# Side-chain replacements in a minibinder against a Uma2 family endonuclease

The target is a Uma2 family endonuclease (restriction endonuclease fold) from Terriglobus.

Target sequence: MATTVHIPVSEYLRSSYEPDCDYVDGDLEERYLGEEWHSAVQGAISAIFYMHRKEWLLRALPEQRVQVSSTRFRVPDVCVVPSEKPFTGILTDPPVLCVEVLSPEDRFQRVVTRAQEYLHMGVPNIWIIDPKSRECWVLDASGGALPMVDEAFTIPGTPVGLTIADIFEEIDSAPKA

Starting binder sequence: DEELERLFTPAERELLREVERLDVANGESPEEARASIRGFVEAFRAAPPRHRAALLGFLGAWRDTLRRRAQ

All structures and outcomes here are computed predictions, untested by experiment.

## A54V

What happens when A54, in the binder's helix 4, grows into a valine? Predicted binding is greatly improved. The alanine rests against the target's G144, while valine keeps that contact and also reaches L139. Its extra methyl groups probably fill space beside this leucine and bury more nonpolar surface. A54V is carried forward in the incumbent, the best design so far, on which the next step builds.

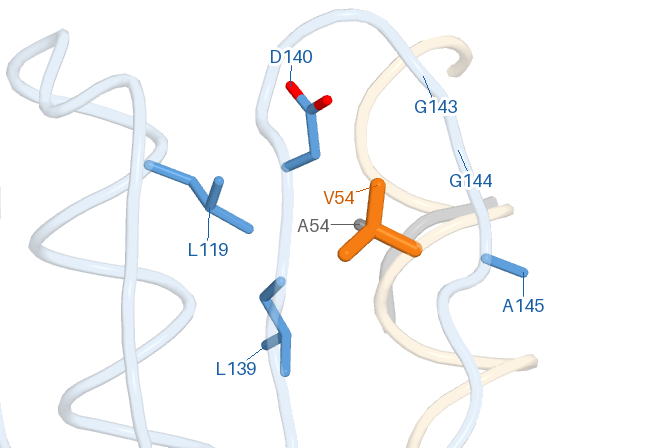
A54V near target L119, L139 and G144, with the old side chain gray, the new one orange and target residues blue. Only one of the repeated predictions is pictured each time, with dashes for its possible hydrogen bonds; the text goes by what most predictions agree on, which may be fewer bonds.

## S36R

How does the binder respond to arginine in place of S36 in helix 3? It ranks far lower. The serine only grazes the target's F108 and Q109, and with arginine the binder cannot be placed reliably. A long, positive side chain may be hard to fit so near the target's R107, which carries the same charge. The serine stays.

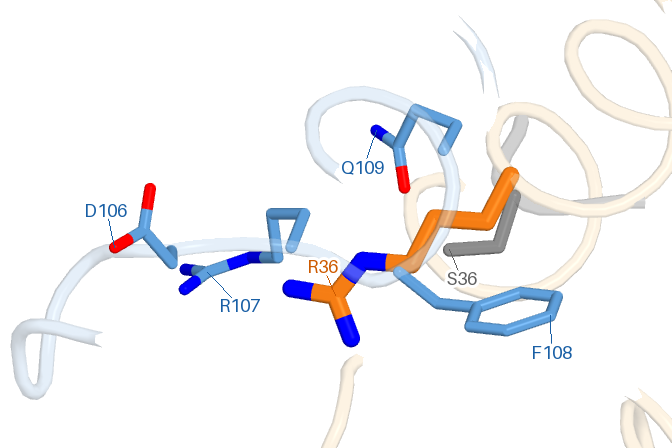
S36R laid onto the earlier design's pose, with target D106, R107, F108 and Q109.

## E32R/L55M

What if the binder's E32 in helix 3 becomes arginine while L55 in helix 4 becomes methionine? The pair comes out far behind in the prediction. In the incumbent, E32 forms a salt bridge with target R107 and L55 lies against target Q116; the variant has no dependable binding arrangement. Charge reversal is a plausible cause, but this step cannot separate the replacements. Neither is kept.

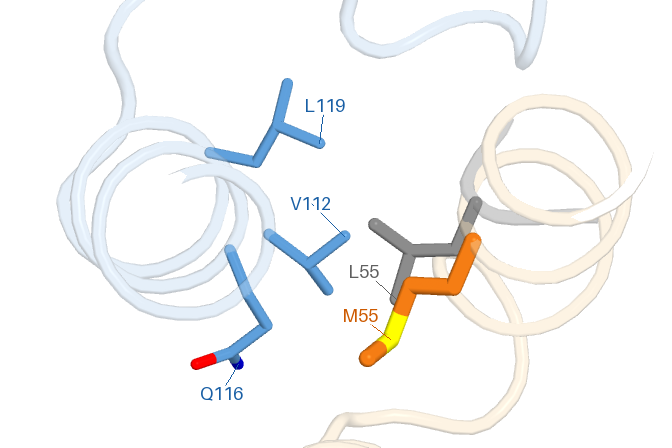
L55M with target V112, Q116 and L119.

## E32G

Suppose the binder's E32 simply loses its side chain: what follows? The modelled interaction gets weaker. The salt bridge to target R107 disappears, and glycine makes no lasting contact of its own. Glycine also tends to loosen helices, so part of the cost may lie within helix 3. The incumbent stands.

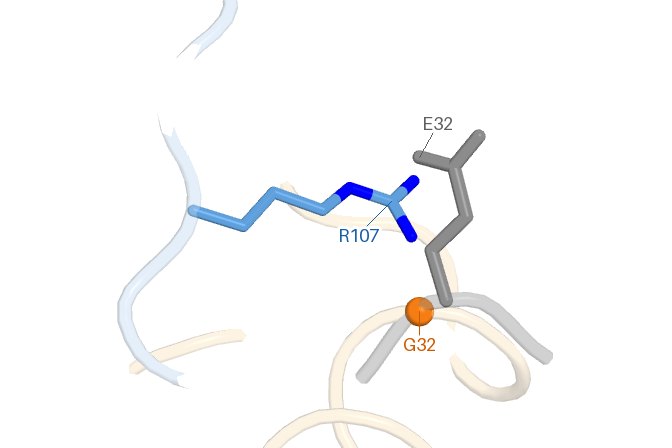
E32G with target R107.

## A47G

Does glycine behave differently in a loop, in place of the binder's A47? This variant also ranks lower. Both residues merely brush target Q116, and the binder's P48 gains a contact with target H120, so the contacts do not explain the decline. Extra flexibility between helices 3 and 4 is one possibility. The alanine is retained.

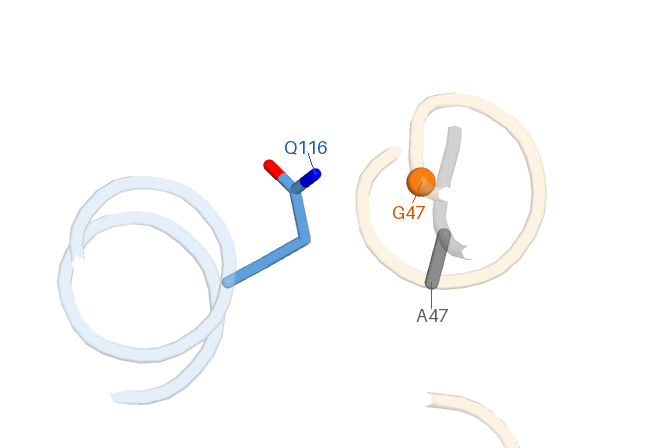
A47G with target Q116.

## A43V/H51F

What comes of making the binder more hydrophobic, with valine for A43 in helix 3 and phenylalanine for H51 in helix 4? Predicted binding is sharply reduced. Beforehand, A43 sits against target Q116 and H51 against target L119; afterwards, the complex is too uncertain to read. Either larger side chain could crowd the interface, and neither can be singled out. Both are dropped.

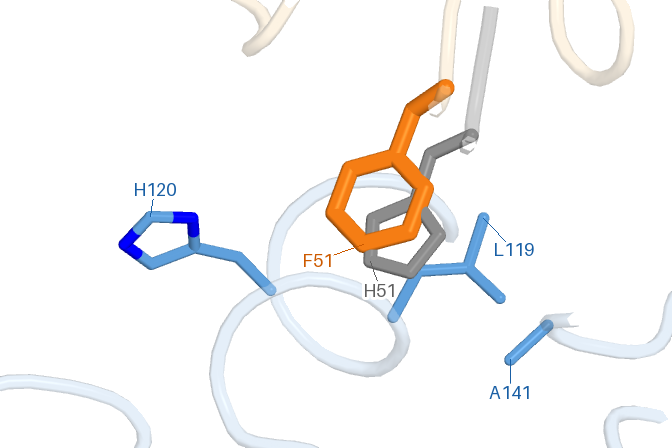
H51F with target L119, H120 and A141.

## E28R/F58A

How does the binder fare when its loop residue E28 becomes arginine and F58 in helix 4 becomes alanine? The combination is expected to reduce affinity greatly. In the incumbent, E28 pairs with target R107, while F58 nestles among the target's F108, V111, V112, I128, W137 and L139. The variant finds no convincing placement. Reversing a charge and removing a ring from a broad hydrophobic patch could each be costly, though their shares are unknown. Neither replacement goes forward.

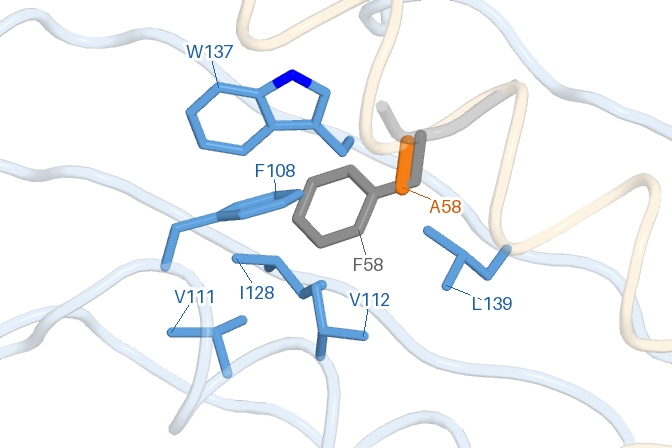
F58A superimposed on the earlier design's pose, with target F108, V111, V112, I128, W137 and L139.

## E32H

Where does histidine at the binder's position 32 leave the design? It ranks far below the incumbent. Mostly uncharged, histidine cannot reproduce glutamate's salt bridge to target R107, and the binder's position becomes uncertain. Together with E32G, this suggests that the negative charge matters, although no contacts show why histidine costs more than glycine. E32 remains.

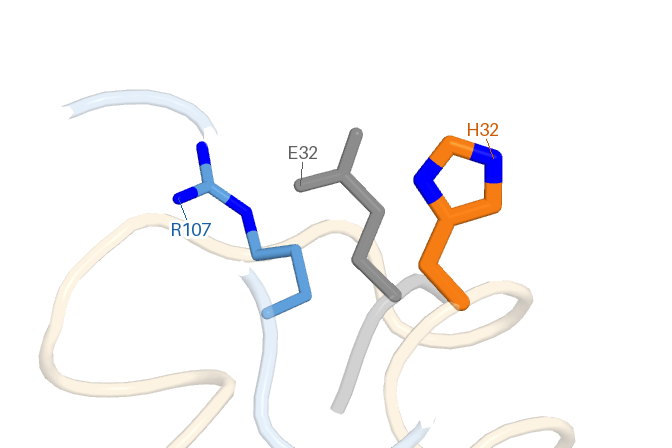
E32H with target R107.

## W62Y

What is the effect of exchanging one aromatic for another, tyrosine for the binder's W62 in helix 4? Predicted binding is reduced. Tryptophan touches both F108 and W137 of the target, whereas tyrosine keeps only F108. The broader indole ring seems better able to span these aromatic neighbours, and W62 is kept.

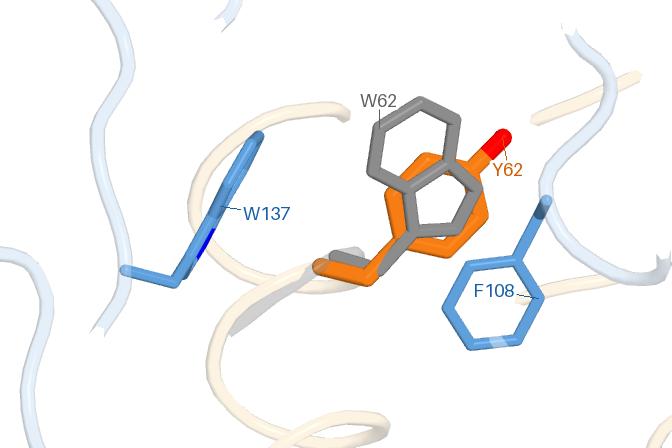
W62Y with target F108 and W137.

## L55F

And if the binder's L55 in helix 4 becomes phenylalanine? The modelled interaction gets much weaker. Leucine meets target Q116, and the ring extends this to V112, A115 and L119. The wider contact does not itself explain the loss; a rigid ring may be wedged into a space better sized for leucine. Touching more of the target need not mean fitting it better, and L55 stays.

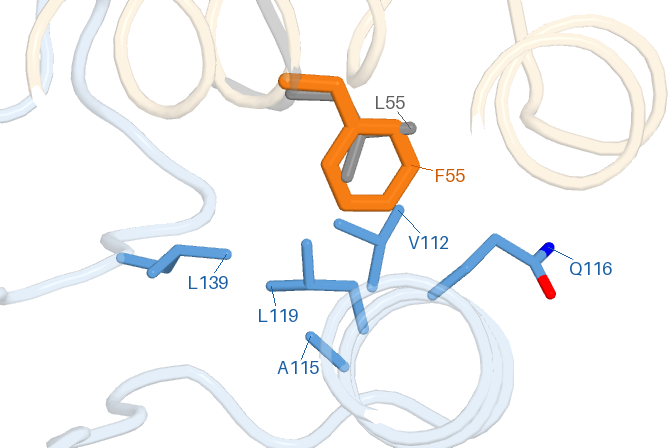
L55F with target V112, A115, Q116, L119 and L139.

## V54S

What does a small polar serine do in place of the binder's V54? It comes out far behind in the prediction. Valine's packing against target L139 and G144 gives way to hydrogen bonds with the target backbone at D140 and G143, and binder P48 picks up target H120. These gains apparently cannot repay the lost nonpolar contact, perhaps because the hydroxyl must give up water to make its bonds. Valine, ahead of both alanine and serine, is retained.

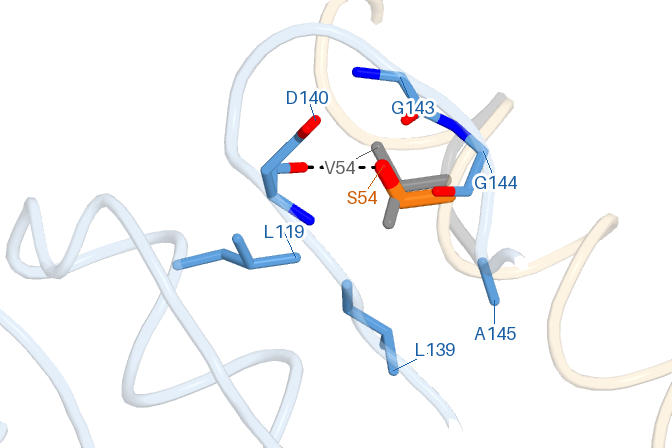
V54S with target L139, D140, G143 and G144.

## G57E

How does the design rank with glutamate for G57 in the binder's helix 4? It falls far lower. Glycine skims target A145, and glutamate makes only glancing contact with G144 and A145. Farther along the helix, binder R69 loses its salt bridge to target E135. The new carboxylate has no evident partner and may nudge the helix out of place. The replacement is discarded.

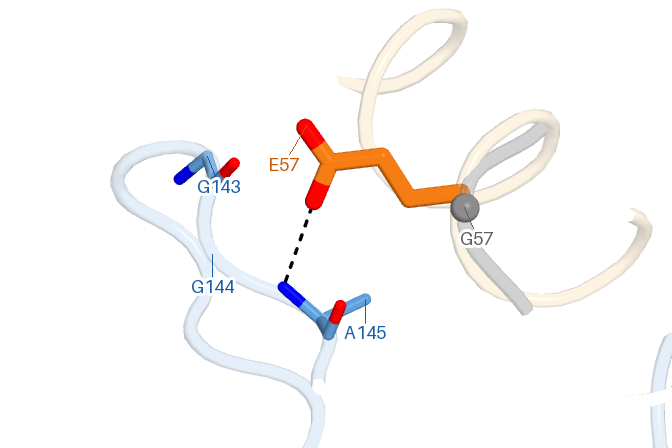
G57E with target G143, G144 and A145.

## H51N

What happens when the binder's H51 in helix 4 becomes asparagine? The replacement is expected to enhance affinity. Asparagine preserves the contact with target L119, while binder P48 now meets target H120 and binder A61 meets target P147. A smaller side chain may let the helix settle more closely, which would also fit the decline with A43V/H51F. The P48 contact is unlikely to be the whole reason, since it also appears with A47G and V54S. H51N joins A54V in the incumbent.

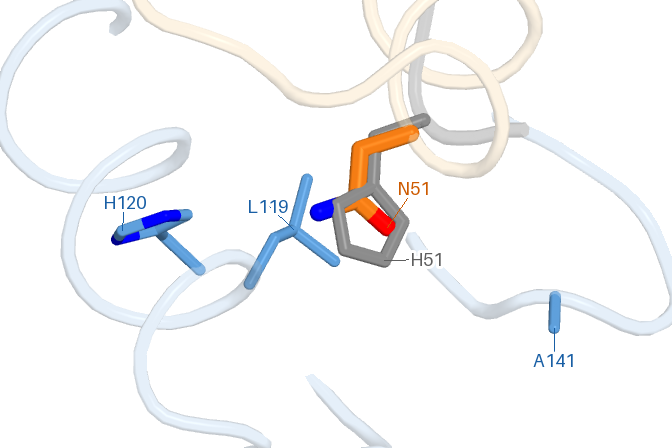
H51N with target L119, H120 and A141.

## L59H

What about histidine for L59, also in the binder's helix 4? Predicted binding drops steeply. Leucine lies against the target's F108, and with histidine no trustworthy complex emerges. A polar ring is probably a poor cover for this hydrophobic surface, where its nitrogens could lack hydrogen-bond partners. The leucine remains.

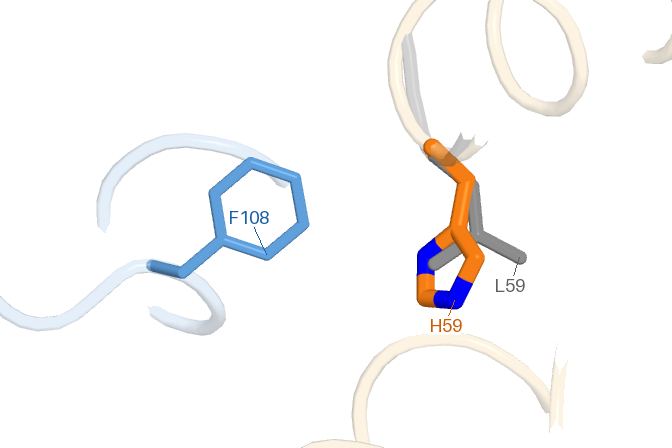
L59H with target F108.

## S36D/A70L

What results from pairing aspartate for the binder's S36 in helix 3 with leucine for A70 near the end of helix 4? The pair comes out ahead in the prediction. In the incumbent, S36 hydrogen-bonds to target Q109. Aspartate tucks against the target's R107 and F108, forms a salt bridge with R107, and hydrogen-bonds to the backbone of F108 and Q109. Target R107 also gains a salt bridge from binder D23 and packing from binder E28.

Neither alanine nor leucine at position 70 has a persistent target contact. Aspartate is therefore the likelier contributor, but the step does not isolate it, and leucine could act within the binder. Both replacements enter the incumbent.

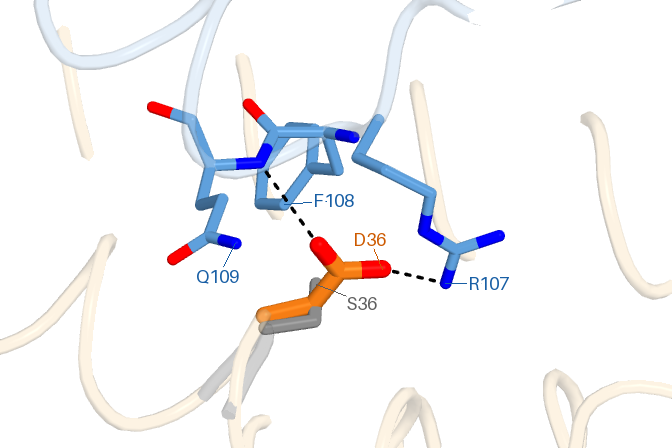
S36D with target R107, F108 and Q109.

## D36N

Does it matter if the binder's D36 becomes a neutral asparagine? Predicted binding is essentially unchanged. Asparagine keeps the hydrogen bonds to the target backbone at F108 and Q109 and still rests on F108. The salt bridges from binder D36 and D23 to target R107 go, while binder E32 gains packing against R107 and a hydrogen bond to target Q109. The backbone bonds may matter more than the charge, or E32 may compensate. The incumbent keeps D36.

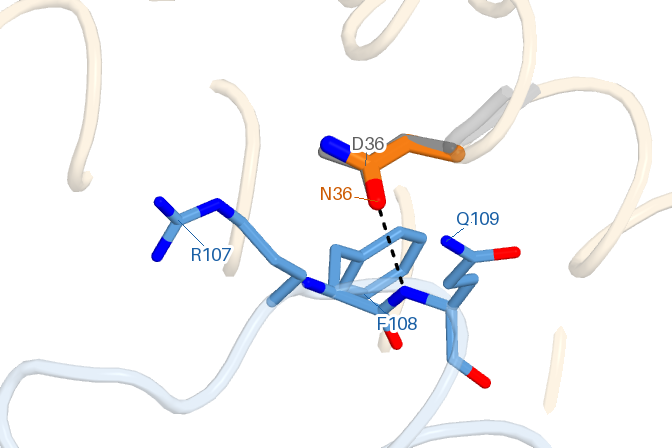
D36N with target R107, F108 and Q109.

## F40M

How does a flexible methionine compare with F40 in the binder's helix 3? The modelled interaction becomes far weaker. Methionine retains the ring's contacts with target F108 and V112 and adds Q109. Binder D36, F44 and A47 also gain contacts, with target Q109, V112 and Q116 respectively. However, target R107 loses its salt bridge with binder D23 and its packing with binder E28, and D36 loses its hydrogen bond to the target's F108 backbone. The rigid ring may hold the binder where these polar interactions line up. F40 stays.

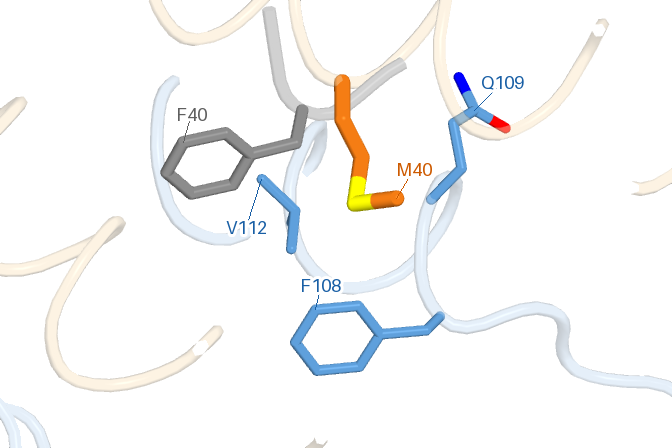
F40M with target F108, Q109 and V112.

## The resulting design and what the target wants

The best design overall carries S36D/H51N/A54V/A70L and ranks far above the start, with a confidently predicted interface.

Final binder sequence: DEELERLFTPAERELLREVERLDVANGESPEEARADIRGFVEAFRAAPPRNRAVLLGFLGAWRDTLRRRLQ

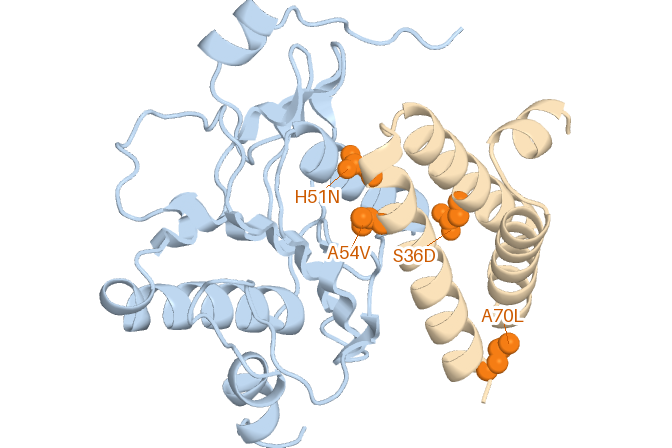
The whole final complex, with the target pale blue, the binder pale orange and the side chains that differ from the start as orange spheres.

The predictions favor a hydrophobic centre covering the target's F108, V112 and W137. The binder supplies it with phenylalanines at 40 and 58, leucine at 59 and tryptophan at 62, although F58 is changed only alongside another residue. Nearby, they favor moderate sizes: valine at 54 against target L119 and L139, leucine at 55 against target Q116, and asparagine at 51 beside target L119.

Around the target's R107, they favor acidic side chains. Binder D23, E28 and D36 form the final salt bridges, and E32 outranks every alternative tried. Position 36 suits a short side chain, aspartate or asparagine, that can hydrogen-bond to the target backbone at F108 and Q109. Binder R68 and R69 answer the target's acidic E135, with R69 also reaching D130.

The predictions argue against positive charge near target R107 and, on the binder, against polar replacements at 54 or 59, methionine at 40, a smaller ring at 62, an aromatic at 55, glutamate at 57, and glycine at 32 or 47. They favor side chains that fit the available space while preserving the surrounding polar interactions.